A methionine stood out at the binding site, a greasy side chain on a helical surface rich in aspartate and glutamate. It belonged to the target, an Hpt domain-containing protein from Hypnocyclicus thermotrophus, and the binder was a nanobody. All structures were modelled, and computation alone decided whether a change helped, hurt or preserved binding.

Target sequence: MVIIMTNEELKKIFLENNNKILNNLDKNNDNYRQAIHKLCSIAMCFDDDIVIDLSIEIAENKENKKLVKEKLDNLNNYIQINYKNY

Starting nanobody, numbered sequentially along the chain: QVQLVESGGGLVQAGGSLRLSCAASGAVSRLSLMTWFRQAPGKEREFVAAVILRVGLTTYLPSVKGRFTISRDNAKNTVYLQMSSLKPEDTAVYYCGGFERSGGGYGEPYRYWGQGTQVTVSS

This is the structural model for those sequences.
């Protein structure tokens, strides 16, 4: 029972974690690394190939802060458009 | 093409352990991620664990973190799921997944699935 999370809760947690990454872009600390690690876990729960694809690209390139910001902005926009009623 | 074959499922008592294997063959260099998902009867499939092959990053469903460990053997193109402290709610068909990222000019991301292996945990 993974109970868990309603789709609304999943979206909220994902966007909160994405914002945590964005707020720590200029740092290379445990908060940034932990939020990057969480990104993939939460993305897999969406079970959406676009969300997963963007999340892997971010995780593979976590030191490229420009790329991370670009892909997170795309990911946030994708979620707002395609998961509007969550 | 990529083929995925799971093995290692079975019946085990609560508190027991099992190790699942997923052997990948074919165009394995296309894979960026290998995963375990599970599906219990009447439920949607559920993410369990993943490893990003290029960087070795692993991630887990929160309810299995600390009990399950995903690992890989690159020489054999095989990924393992070591399951311990098993509970009846872990009962499901476990599927190995492979994920090919978008790219190559033609691509959509693509997912490969194995046939599944049954894990049954009795109380």
């Amino acid at each position: 029972m993974v109970i868990i999370m309603t789709n609304e809760e999943l979206k909220k947690i994902f966007l909160e974690n994405n914002n945590k990454i964005l707020n720590n872009l200029d740092k290379n600390n445990d908060n940034y690394r932990q939020a990057i690690h969480k990104l993939c876990s939460i993305a897999m729960c969406f079970d959406d190939d676009i969300v997963i694809d963007l999340s892997i690209e971010i995780a593979e390139n976590k030191e490229n802060k420009k790329l991370v910001k670009e892909k997170l902005d795309n990911l946030n926009n994708y979620i707002q458009i395609n998961y509007k009623n969550y | 093409q990529v083929q995925l074959v799971e093995s290692g499922g079975g019946l085990v008592q609560a508190g027991g352990s099992l190790r699942l294997s997923c052997a990948a063959s074919g165009a394995v260099s296309r894979l960026s991620l290998m995963t375990w998902f599970r599906q219990a009867p009447g439920k949607e499939r559920e993410f369990v664990a993943a490893v990003i092959l290029r960087v070795g990053l692993t991630t887990y469903l929160p309810s299995v973190k600390g009990r399950f460990t995903i690992s890989r053997d690159n020489a054999k193109n095989t990924v393992y799921l070591q399951m311990s402290s098993l509970k009846p709610e872990d009962t499901a068909v476990y599927y190995c997944g492979g994920f090919e990222r978008s790219g190559g000019g033609y691509g959509e991301p693509y997912r490969y699935w194995g046939q599944g292996t049954q894990v049954t945990v009795s109380s």

Every substitution was in the binder, and each candidate was made from and compared with the best design so far, called the parent sequence.

The first candidate was Ile52→Leu + Arg111→Leu. The binder's Ile52, in CDR2, had rested against target Ile56 and Glu60, while Arg111, in CDR3, formed salt bridges with target Asp47 and Asp49. Predicted binding was greatly reduced, and no reliable pose emerged. Losing a positive charge beside aspartates was a plausible cause, though the two substitutions could not be separated.

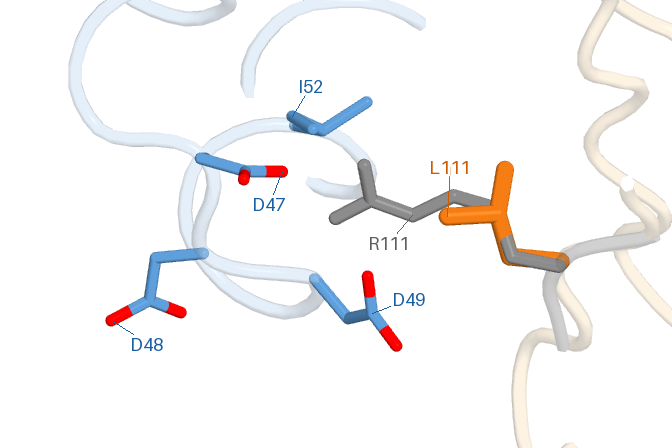
Arg111→Leu overlaid on the parent pose, with the old side chain gray, the new one orange, and target Asp47, Asp48, Asp49 and Ile52 blue. Dashes in these pictures mark polar contacts in a single prediction; some don't hold up in repeat predictions, and the text doesn't count them.

Arg101→Tyr replaced a CDR3 residue that paired with target Asp53, Glu57 and Glu60 and lay against target Ile56. This candidate underperformed badly in silico. It could not be placed on the target with confidence, probably because a neutral ring could not satisfy the cluster of carboxylates.

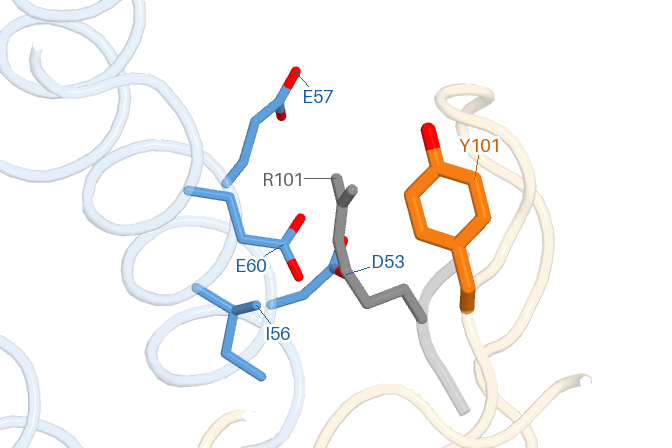
Arg101→Tyr overlaid on the parent pose, with target Asp53, Ile56, Glu57 and Glu60.

Thr58→Ile altered a CDR2 position with no steady target contact. The result was expected to be a much stronger binder and became the parent sequence. The backbone of Ile58 now hydrogen-bonded to target His37, and the neighbouring binder Leu57 gained contact with target Cys40. Since the new bond came from the main chain, isoleucine may have acted indirectly, settling this stretch into a better shape.

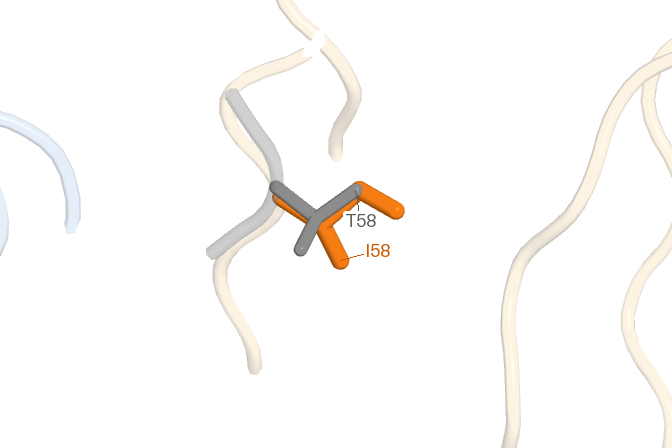
Thr58→Ile, with no target residue close enough to be drawn.

Val55→Leu lengthened a CDR2 side chain that touched target Glu60. Predicted binding was reduced. Leucine reached target Ala59 as well as Glu60, so the added contact brought no benefit; the compact, β-branched valine perhaps suited the loop better.

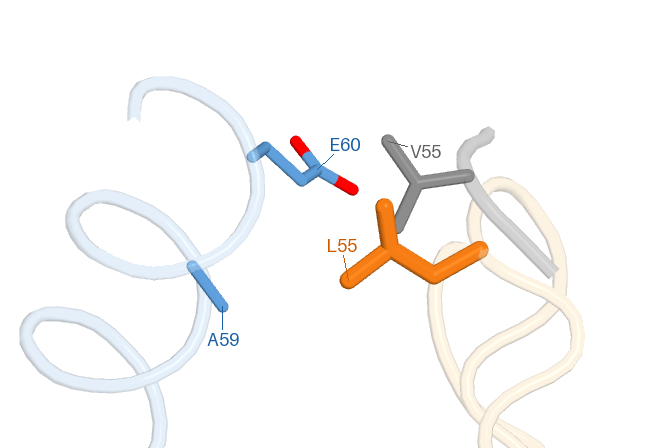
Val55→Leu with target Ala59 and Glu60.

In Pro109→Gln, the original CDR3 residue sat against target Asp49 and Asp53. The candidate was expected to be a far weaker binder. Glutamine kept those contacts and added target Ile50, so lost packing was not an obvious explanation. Proline restricts the backbone, and it may have been holding the loop in shape.

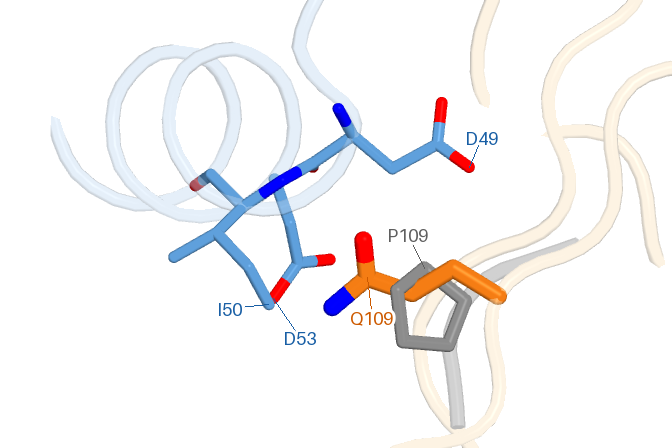
Pro109→Gln with target Asp49, Ile50 and Asp53.

Arg54→Tyr + Phe99→Asp changed two loops at once. In CDR2, Arg54 had made a salt bridge with target Glu60 and a hydrogen bond to its backbone; in CDR3, Phe99 covered target Asp49, Ile52, Asp53 and Ile56. Predicted binding fell sharply, leaving no trustworthy pose. Either change could have been responsible, since one removed a favorable charge and the other put a carboxylate among acidic and nonpolar neighbours.

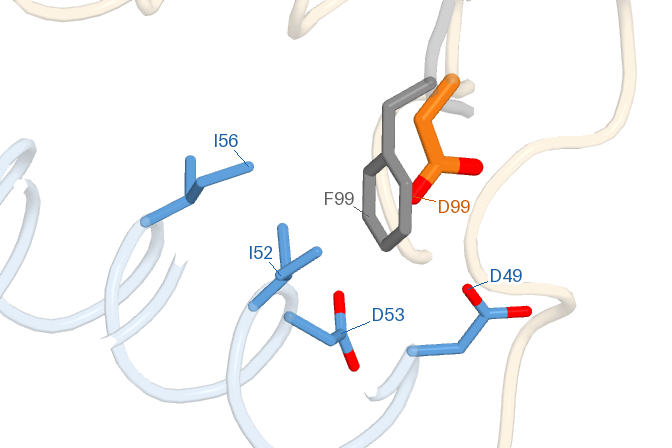
Phe99→Asp overlaid on the parent pose, with target Asp49, Ile52, Asp53 and Ile56.

Ser32→Ala + Phe99→Leu combined a change at that same phenylalanine with one in CDR1, where serine only grazed target Ile56 and Glu60. The pair outperformed the parent sequence in silico and was carried forward. Ala32 remained peripheral, and Leu99 had a smaller footprint, on target Asp49 and Ile52. The binder's Arg101 gained packing against target Asp53, while its Arg111 lost the salt bridge to target Asp47. Leucine may have left Arg101 more room, but neither substitution was tested alone.

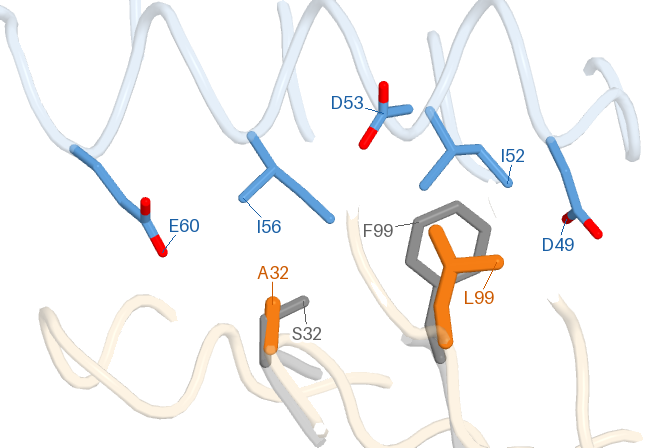
Ser32→Ala and Phe99→Leu with target Asp49, Ile52, Asp53, Ile56 and Glu60.

Met34→Val involved a CDR1 residue that made no lasting contact with the target. This candidate was expected to be a weaker binder. Valine made none either, but a hydrogen bond between binder Thr59 and target Ser41 disappeared. This position usually faces the nanobody core, so a shorter side chain may have disturbed the support beneath the loops.

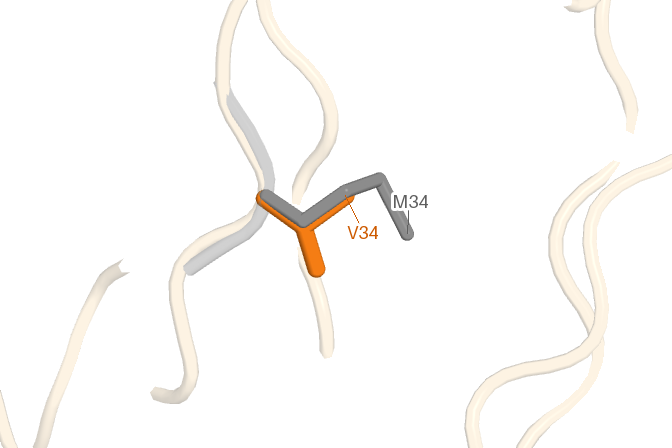
Met34→Val, with no target residue near enough to show.

Gly104→Asn added a side chain at a CDR3 position that did not steadily engage the target. Predicted binding was essentially unchanged, and the parent sequence was kept. Asparagine also stayed clear of the target, suggesting room for a small polar group but nothing for it to hold.

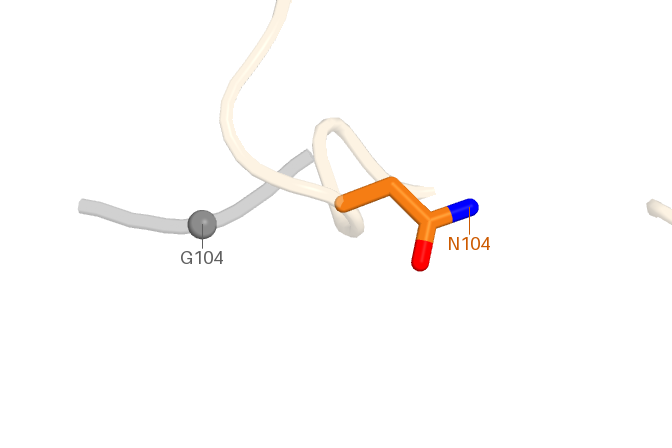
Gly104→Asn with the parent binder overlaid on the new pose and no target residue within drawing range.

Arg101→Thr returned to the arginine that bridged target Asp53, Glu57 and Glu60. In silico, it underperformed by a wide margin. Threonine still touched target Asp53 and Ile56, but every salt bridge from this position was gone. A new hydrogen bond from the backbone of binder Gly104 to target Glu57 was apparently poor compensation.

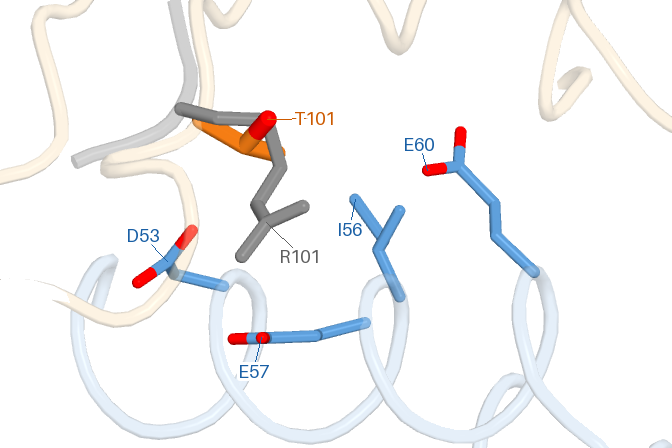
Arg101→Thr with target Asp53, Ile56, Glu57 and Glu60.

Arg101→Ile + Tyr106→Leu replaced the same arginine along with a CDR3 tyrosine that had no stable target partner. Predicted binding was again much reduced. Ile101 lay against target Asp53 and Ile56, Leu106 made no steady contact, and the pose shifted, with binder Leu57 losing target Cys40. Although the second substitution may have contributed, nonpolar packing seemed no replacement for the arginine's charge.

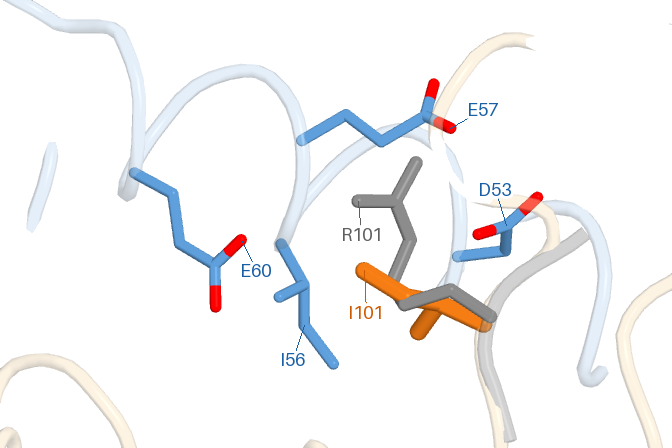
Arg101→Ile with target Asp53, Ile56, Glu57 and Glu60.

Gly105→Tyr + Arg111→Tyr put two aromatic rings into CDR3. The glycine had no regular target contact, whereas the arginine packed and formed a salt bridge with target Asp49. A far weaker binder was expected from this pair. Tyr105 found no partner and Tyr111 only brushed target Asp49 and Ile52, although binder Ile52 gained contact with target Glu60. The lost salt bridge was a likely cause, but replacing a flexible glycine could also have mattered.

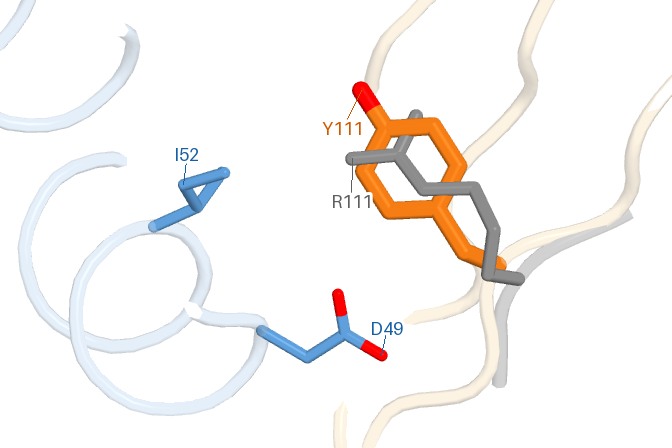
Arg111→Tyr with target Asp49 and Ile52.

Leu33→Val shortened a CDR1 side chain that spanned target Ile56 and Met44, the methionine of the site. The candidate heavily underperformed in silico. Valine retained Ile56 but no longer reached Met44, which suggested that leucine's length was needed to cover this hydrophobic patch.

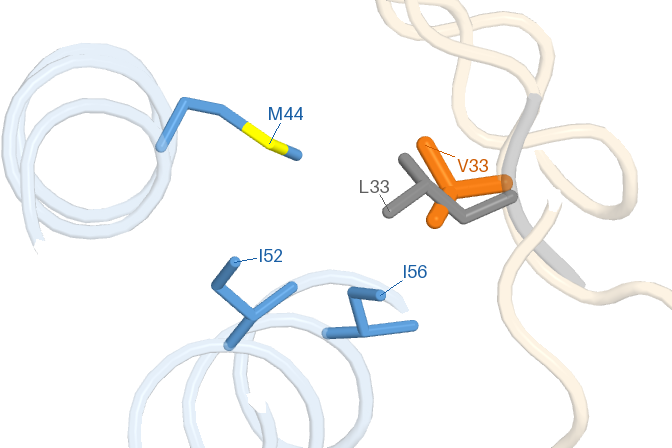
Leu33→Val with target Met44, Ile52 and Ile56.

Thr59→Tyr enlarged a CDR2 residue that touched and hydrogen-bonded to target Ser41. Predicted binding dropped steeply. The ring contacted target His37, Cys40 and Ser41, but the hydrogen bond was lost. Binder Leu57 came away from target His37 and Cys40, and binder Ile52 traded target Cys40 for Glu60. The rigid ring seemed to win its contacts by displacing its neighbours.

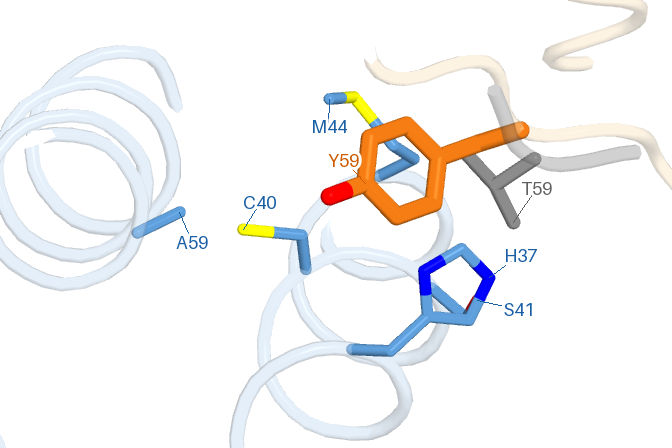
Thr59→Tyr with target His37, Cys40, Ser41, Met44 and Ala59.

Arg101→Lys + Gly105→Val kept a positive charge facing target Asp53, Glu57 and Glu60 while replacing the non-contacting CDR3 glycine. This candidate was expected to be a much weaker binder. Lysine paired only with Glu60, Val105 made no steady contact, the pose moved, and binder Arg54 lost its own salt bridge to Glu60. Arginine's broad guanidinium group can probably span these acids better than lysine's single amine, though the valine may have shared the blame.

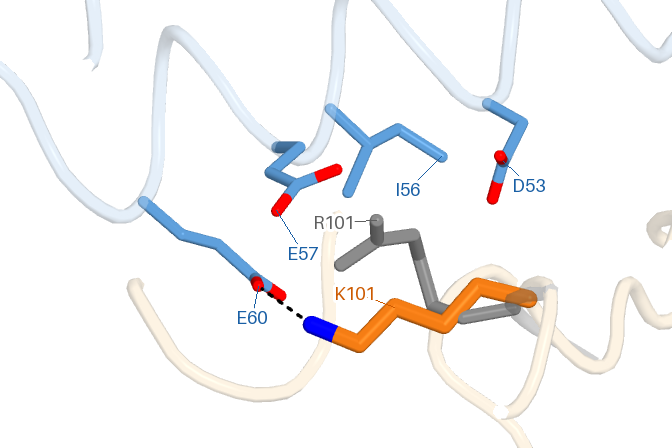
Arg101→Lys with target Asp53, Ile56, Glu57 and Glu60.

Thr59→Met + Tyr110→Lys exchanged the threonine bonded to target Ser41 and a CDR3 tyrosine without steady target contact. Predicted binding was improved, and this became the parent sequence. Met59 gave up the hydrogen bond but lay across target Cys40, Ser41 and Met44, and the binder's framework Phe37 gained contact with target Asp47. Flexible methionine may have fitted where tyrosine crowded. Lys110 had no steady partner, yet its charge could have helped near an acidic surface, so the credit remained undivided.

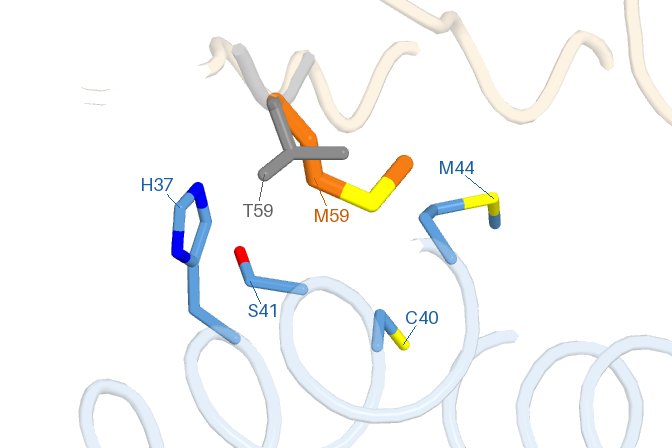
Thr59→Met with target His37, Cys40, Ser41 and Met44.

Ala50→Asp + Ile58→Leu changed two CDR2 residues: the alanine sat against target Met44, and the isoleucine's backbone bonded to target His37. The candidate fell far short of the parent sequence in silico and gave no dependable pose. Burying a carboxylate against methionine was the more obvious liability, but leucine might also have reshaped the backbone.

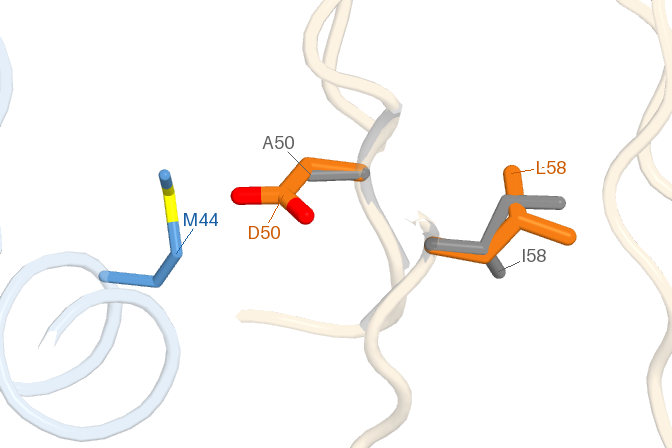
Ala50→Asp and Ile58→Leu overlaid on the parent pose, with target Met44.

The best design overall carried Ser32→Ala + Thr58→Ile + Thr59→Met + Phe99→Leu + Tyr110→Lys. It had a confidently modelled interface and was expected to be a far stronger binder than the starting nanobody.

Final sequence: QVQLVESGGGLVQAGGSLRLSCAASGAVSRLALMTWFRQAPGKEREFVAAVILRVGLIMYLPSVKGRFTISRDNAKNTVYLQMSSLKPEDTAVYYCGGLERSGGGYGEPKRYWGQGTQVTVSS

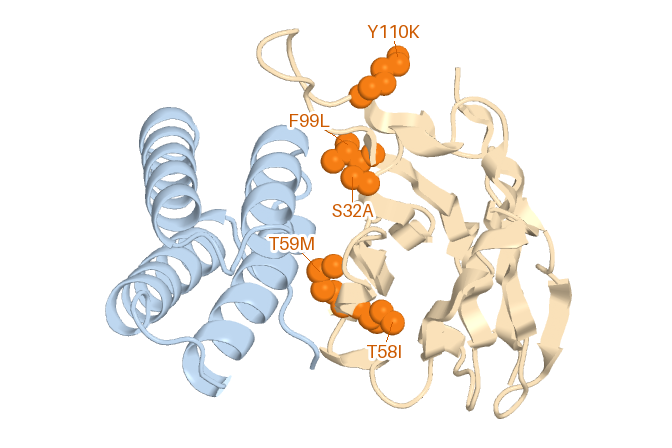
The final complex, with the target pale blue, the binder pale orange and the side chains that differ from the start as orange spheres.

For this target, the predictions favored positive charge against the acids and well-fitted nonpolar side chains around the methionine. On the acidic side, binder Arg101 was the clearest requirement, reaching target Asp53, Glu57 and Glu60. It was supported by binder Arg54 at target Glu60 and binder Arg111 at target Asp49, though those two were only replaced in paired substitutions. Around target Met44 and Ile56, the favored binder had leucine's reach at position 33, a small alanine at 50 and a flexible methionine at 59, with leucine at 99 beside target Ile52. Ile58, Val55, Pro109 and Met34 in the binder were also preferred, probably for the shape they gave the loops.

The predictions argued against removing the interface arginines, placing aspartate against the nonpolar patches, shortening Leu33 or putting a bulky ring at binder position 59. Extra contacts alone did not improve predicted binding: a side chain had to fit without unsettling its neighbours.